Side-chain swaps in a nanobody against a DUF559 domain-containing protein

The site on this bacterial DUF559 domain-containing protein posed a mixed chemical problem. Its strands, helices and loops put greasy and aromatic side chains right beside charged ones, so a binder had to cover the former without burying the latter unpaired. All the structures here were computed rather than measured, so read every effect on binding as a prediction.

Target sequence: MKEVDKSTLRQRAKQLRQQSTDAEKHLWYYLRAKRLGYKFKRQVPIGTYIVDFVCLEKRLIIELDGGQHLESKKYDIARTTWLNAHGFKVLRFWNHDVLQQTTSVLEVIMQGLTEPNIENKCGIS

Starting nanobody (VHH): QLQLVESGGGLVQAGGSLRLSCTASGSTNTMGWFRQGPGKEREFVAYIYISSGSTYYADSVKGRFTISRDNAKNTLYLQMNSLKSEDTAVYYCAAKYWSGGNLQSVWGKGTRVTVSS

Folding the sequences together gives this model.
């Protein structure tokens, strides 16, 4: 049923974009100017995808997620699979984590920058 | 694939209590709860970092809800006290976990909580 008021839908879309923008700006402050010791770029095309943040030297991609995302699970899997096949690792964080748990997010990012197989360090078995 | 199974939803009178459970099929980095009320967007409720045990709550539930985890059972709990009609929602367990060097998300199917006045 698609009888929802169009102005309400536009307002919700604007709010979601603004929240995502806030988390992106917040994280960029800590990533820019090699503040973690490595160069990051924003909104970079890689293959047919545009990624939120990437460190090309370490082939590490960072993606932010608002939790309201309804995109196809198949698309997300294909995107990550393709990026992995081209040597990239993808770290996905909730916007709330970036805004509320910045130190913990940065610790995970640092592990990804300094540890080629961070999966082994996180106790995955 | 990591799987999350929620339980514990139901009908409860305002002022009452209910405990939600979520069992993960494997190791997680962070676990938590989101909820979606009628006509609303899915919103954050509470979560816990597994390694540190640090917990975080939305302002709307602070002092009334408690998130905790049983490490031996790999199970997350949400104790909900002093329930209000605005707490009526489908509650979703969510986690971030490691797979193939990637940090990924997973969601449960949700459990319905209805608070009657």
């Amino acid at each position: 049923m698609k009888e929802v008021d169009k102005s309400t839908l536009r307002q919700r879309a604007k709010q979601l974009r603004q929240q995502s923008t806030d988390a992106e700006k917040h994280l960029w402050y800590y990533l820019r100017a090699k503040r973690l010791g490595y160069k990051f770029k924003r909104q970079v095309p890689i293959g047919t995808y545009i990624v939120d943040f990437v460190c090309l030297e370490k082939r590490l991609i960072i993606e932010l997620d608002g939790g309201q995302h309804l995109e196809s699970k198949k698309y997300d899997i294909a995107r990550t699979t393709w990026l992995n096949a081209h040597g990239f690792k993808v770290l996905r964080f909730w916007n709330h984590d970036v805004l509320q748990q910045t130190t913990s997010v940065l610790e995970v990012i640092m592990q990804g920058l300094t540890e080629p197989n961070i999966e082994n360090k996180c106790g995955i078995s | 694939q990591l799987q999350l199974v929620e339980s514990g939803g139901g009908l409860v009178q305002a002022g009452g209590s209910l405990r939600l459970s979520c069992t993960a099929s494997g190791s997680t980095n962070t676990m938590g709860w989101f909820r979606q009320g009628p006509g609303k967007e899915r919103e954050f409720v509470a979560y816990i970092y597994i390694s540190s045990g640090s917990t975080y709550y939305a302002d709307s539930v602070k002092g009334r809800f408690t998130i905790s985890r049983d490490n031996a059972k790999n199970t997350l709990y949400l104790q909900m006290n002093s329930l209000k009609s605005e707490d009526t929602a489908v509650y979703y367990c969510a986690a971030k976990y490691w797979s193939g060097g990637n940090l990924q998300s997973v969601w449960g199917k949700g459990t319905r909580v209805t608070v009657s006045s």

Numbering is sequential along each chain, with no antibody scheme applied. Each mutant was made from the running best, initially the starting nanobody, and compared with it.

1. The binder with serine in place of Lys96 was predicted to bind far less avidly than the running best. The lysine had formed a salt bridge with target Asp65 and lain against target Phe93 and Trp94. Serine is uncharged and probably too short for either job, and the mutant could not be placed reliably on the target.

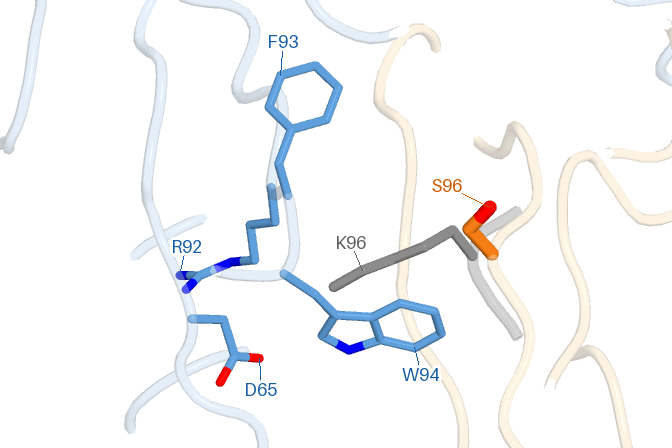
Serine (orange) in place of Lys96 (gray), overlaid on the earlier pose, with target Asp65, Arg92, Phe93 and Trp94 in blue. These views use one predicted model apiece and draw its polar contacts as dashes; the text follows the consensus of the predictions, so the two can differ.

2. With glutamate in place of Leu103, computed binding was much worse. The leucine had paired its backbone with those of target Val90 and Arg92, while its side chain covered target Leu91 and Phe93. No dependable complex emerged, plausibly because burying a carboxylate against those nonpolar groups cost too much.

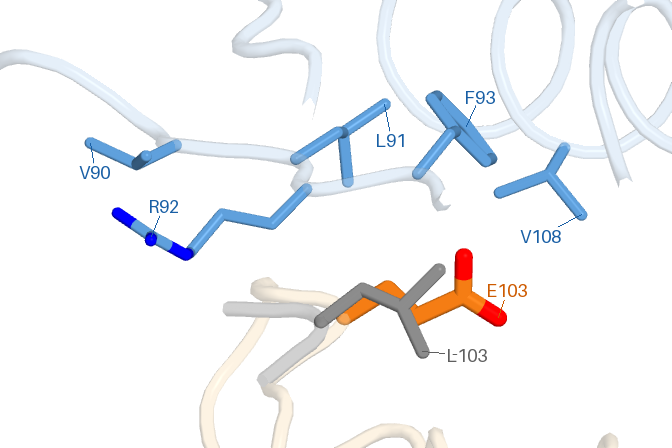
Glutamate in place of Leu103, with target Val90, Leu91, Arg92 and Phe93.

3. Predicted binding strength with proline in place of Tyr47 was higher than for the running best. The tyrosine had touched and hydrogen bonded to target Asp97, whereas proline only grazed that residue and His96. However, binder Tyr56 gained a hydrogen bond to the backbone of target His96, so removing the large ring may have let this face settle differently. Pro47 was carried forward.

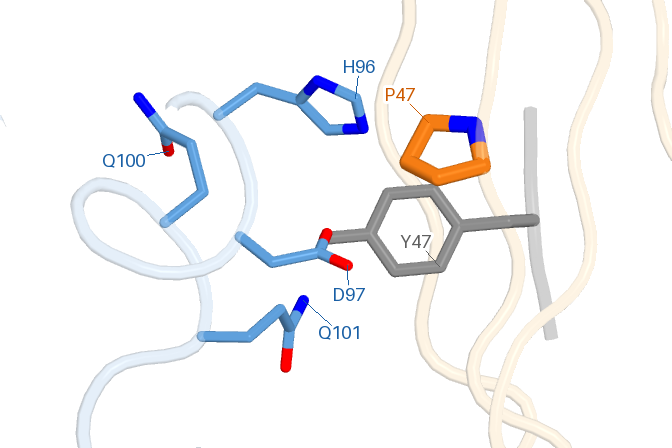
Proline in place of Tyr47, with target His96, Asp97, Gln100 and Gln101.

4. The mutant with isoleucine in place of Ala95 was modelled as a far weaker binder than the running best. The alanine had only brushed target Trp94, yet the swap left no convincing binding arrangement. That slight contact did not explain the loss, though there may have been no room for a branched side chain.

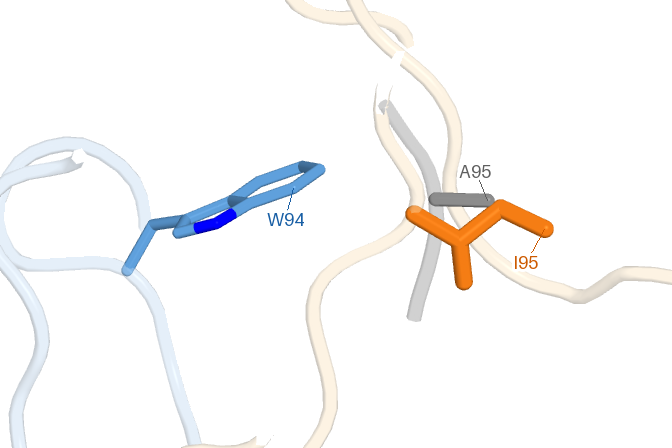
Isoleucine in place of Ala95, overlaid on the earlier pose beside target Trp94.

5. Carrying tyrosine in place of Pro47 and serine in place of Asn102, the binder was expected to attach much less firmly. The first swap undid the earlier gain. The second changed a residue that had hydrogen bonded to target Asn84 and the backbone of target Val90. The mutant's position on the target was uncertain, and the loss could not be divided between the swaps.

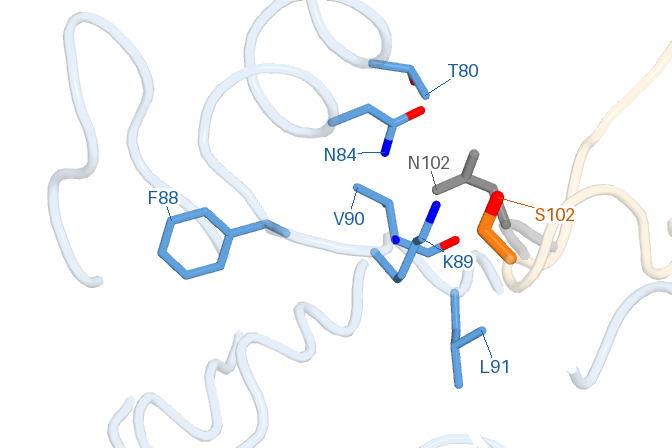
Serine in place of Asn102, overlaid on the earlier pose with target Thr80, Asn84 and Val90.

6. The binder with phenylalanine in place of Ala94 was predicted to bind far less avidly than the running best. Alanine's methyl group had rested against target Trp94, and the mutant gave no trustworthy complex. Pairing two aromatic rings can look attractive, but where a methyl already reached the tryptophan, a whole ring probably crowded it.

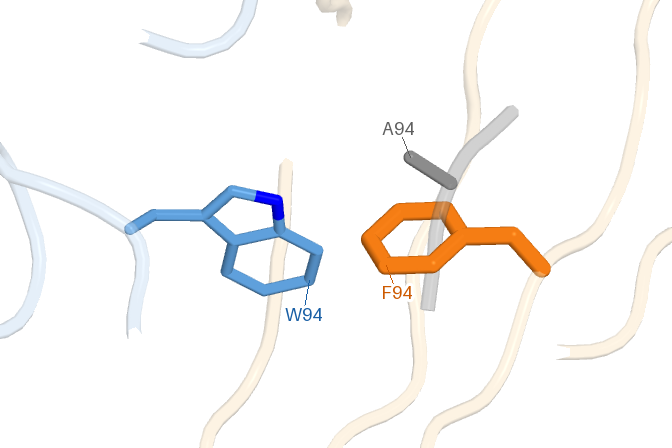
Phenylalanine in place of Ala94, with target Trp94.

7. With serine in place of Asn102 as the only swap, computed binding was worse. Serine kept the hydrogen bonds to target Asn84 and the Val90 backbone, and also nestled against that valine. Nearby, though, binder Gly100 lost its backbone hydrogen bond to target Lys89. The shorter side chain may have reached the same partners only by shifting the loop.

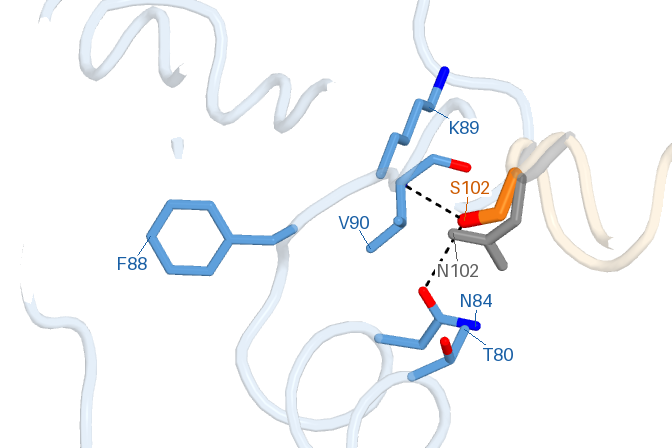
Serine in place of Asn102, with target Asn84, Lys89 and Val90.

8. Predicted binding strength with leucine in place of Ser52 and serine in place of Asn102 was far lower than for the running best. Ser52 had made no consistent target contact, and the mutant had no well-defined binding mode. Ser102 alone had cost less, which suggested that the leucine added to the damage, but the contacts did not show how.

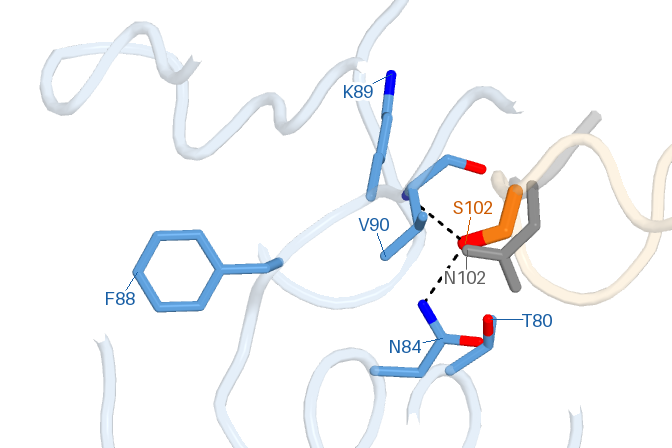
Serine in place of Asn102, with target Thr80, Asn84, Phe88, Lys89 and Val90.

9. The mutant with glutamine in place of Tyr56 and aspartate in place of Lys96 was modelled as a much weaker binder than the running best. Tyr56 had contacted target His96 and Gln100 and bonded to the histidine's backbone, while glutamine merely skimmed Gln100. Asp96 gave up the lysine's salt bridge to target Asp65 and its contacts with Arg92, Phe93 and Trp94, and put a negative charge near target Asp97. Repulsion and lost packing probably both contributed, outweighing a new contact between binder Trp107 and target Leu70.

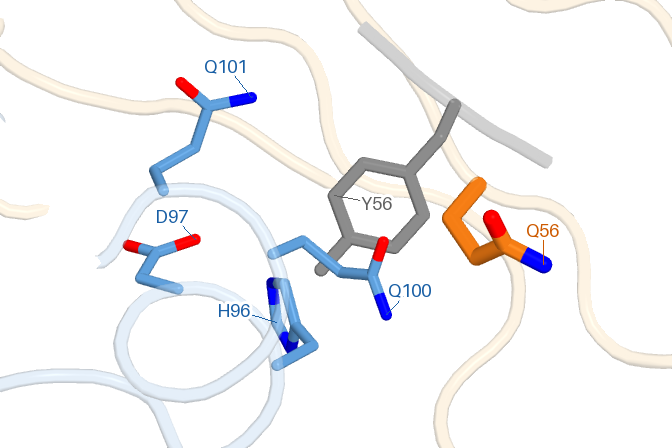
Glutamine in place of Tyr56, with target His96, Asp97, Gln100 and Gln101.

10. Carrying glycine in place of Trp98, the binder was expected to attach far less firmly. The indole had spanned a hydrophobic patch formed by target Leu91, Val108 and Ile118. Glycine offered nothing to cover it and may also have loosened the loop, and no reliable complex was found.

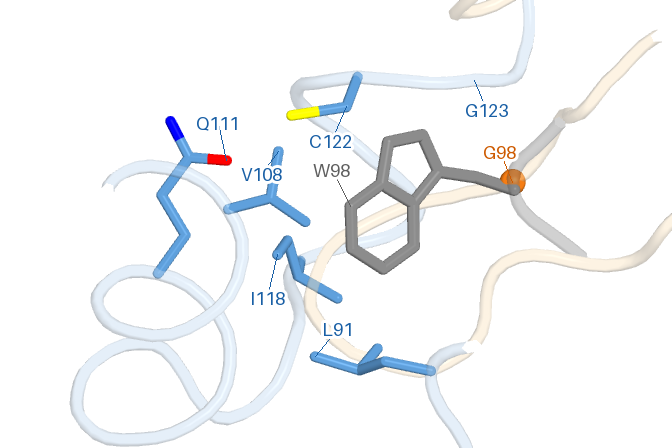
Glycine in place of Trp98, overlaid on the earlier pose with target Leu91, Val108 and Ile118.

11. The binder with leucine in place of Met31 and alanine in place of Trp98 was predicted to bind far less avidly than the running best. Its placement on the target was unresolved. Met31 had lacked any lasting target contact, so the likelier cause was shrinking the indole to a methyl, although an effect of Leu31 could not be excluded.

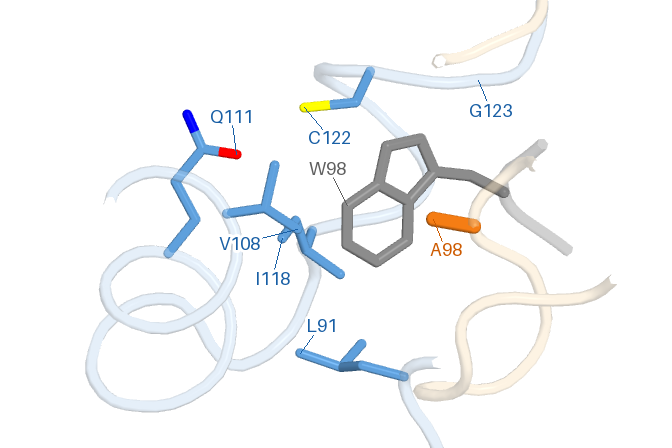
Alanine in place of Trp98, overlaid on the earlier pose with target Leu91, Val108 and Ile118.

12. With isoleucine in place of Asn102, computed binding was much worse. Asparagine and serine had both hydrogen bonded to target Asn84 and the Val90 backbone, which an isoleucine side chain cannot do. The mutant yielded no credible bound structure, consistent with this position needing a polar group.

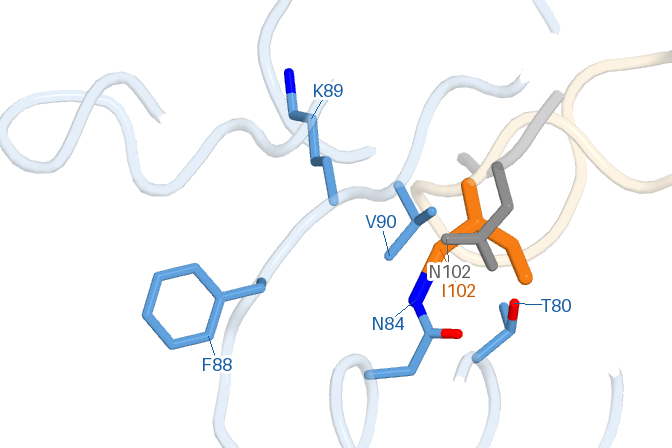
Isoleucine in place of Asn102, with target Thr80, Asn84 and Val90.

13. Predicted binding strength with isoleucine in place of Ala94 was far lower than for the running best. Isoleucine still touched target Trp94, and binder Phe44 now did too. But binder Tyr56 lost its bond to the target His96 backbone, and binder Lys96 lost both its salt bridge to target Asp65 and its contact with target Arg92. As with phenylalanine, bulk was the likely trouble, here apparently levering other contacts apart.

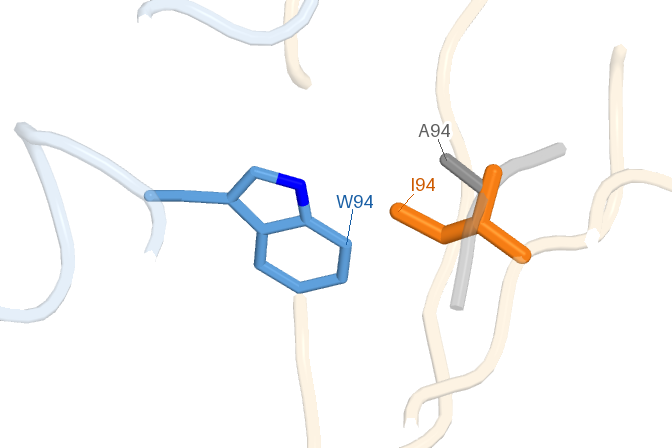
Isoleucine in place of Ala94, with target Trp94.

14. The mutant with serine in place of Lys96 and leucine in place of Gln104 was modelled as a stronger binder than the running best. Gln104 had held no steady contact, whereas leucine leaned on Thr80 in a target helix. Ser96 gave up the salt bridge and packing, keeping only a glancing touch on target Trp94, and binder Tyr49 lost contact with target Gln101. These contacts hardly explained a net gain. Since Ser96 alone had fared so badly in the starting design, Leu104, Pro47 or both presumably made it acceptable. Both swaps were carried forward.

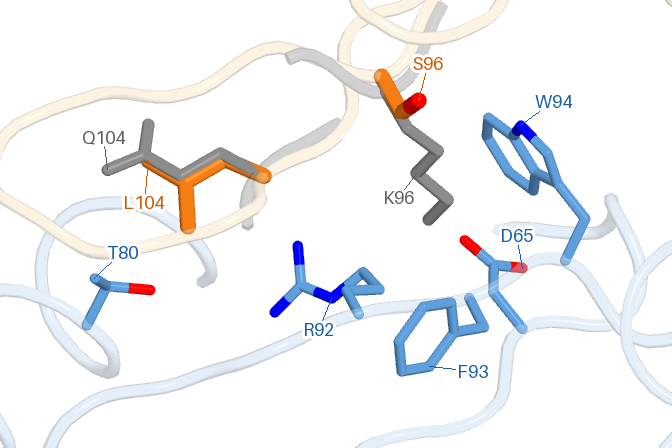
Serine in place of Lys96 and leucine in place of Gln104, with target Asp65, Thr80, Arg92, Phe93 and Trp94.

15. Carrying histidine in place of Ser105, the binder was expected to attach more firmly. Serine had hydrogen bonded to target Arg92 and touched Trp94. Histidine instead bonded to target Asp65 and lay against it and target Arg92, Phe93 and Trp94. These had been the partners of binder Lys96, so the polar ring seemed to take over the lysine's role from another position. The swap was kept.

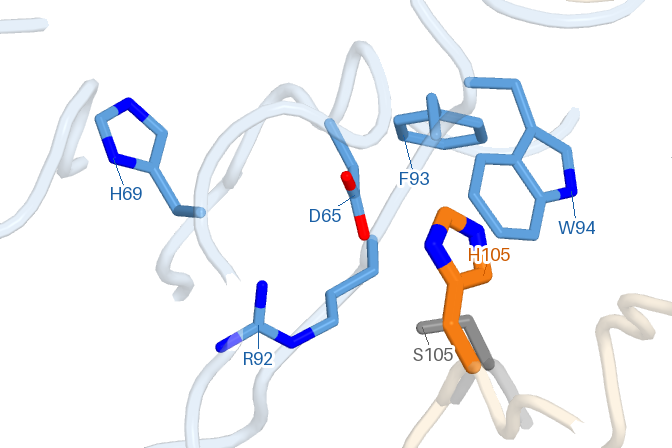
Histidine in place of Ser105, with target Asp65, His69, Arg92, Phe93 and Trp94.

The best design overall combined Pro47, Ser96, Leu104 and His105, and was predicted to bind far better than the start, with a confidently modelled interface.

Final sequence: QLQLVESGGGLVQAGGSLRLSCTASGSTNTMGWFRQGPGKEREFVAPIYISSGSTYYADSVKGRFTISRDNAKNTLYLQMNSLKSEDTAVYYCAASYWSGGNLLHVWGKGTRVTVSS

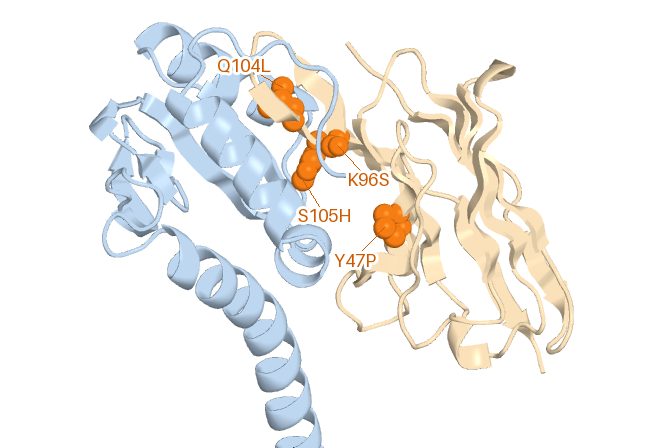
The whole final complex, with the target pale blue, the binder pale orange and the side chains that differ from the start as orange spheres.

The predictions favored a binder that paired its backbone with the target strand at Val90 and Arg92 and covered the nonpolar surface alongside. That meant a large hydrophobic side chain at binder position 98, tryptophan here, and leucine at 103. Position 102 did best with a hydrogen-bonding group, asparagine ahead of serine.

Around target Trp94, the models preferred small alanines at binder positions 94 and 95, plus a side chain able to lie over target Phe93 and Trp94 while bonding to Asp65. Lys96 supplied that at first, and His105 did so in the best design. Ser96 was favored only in the company of Pro47 and Leu104, although the leucine's contact with target Thr80 was not among those of the final interface. Near target His96 and Asp97, proline was preferred to tyrosine at binder position 47, with Tyr49 and Tyr56 providing the hydrogen bonds.

The predictions argued against bulk at binder position 94 or 95, a tiny residue at 98, a greasy one at 102, and negative charge at 103 or, less certainly, at 96.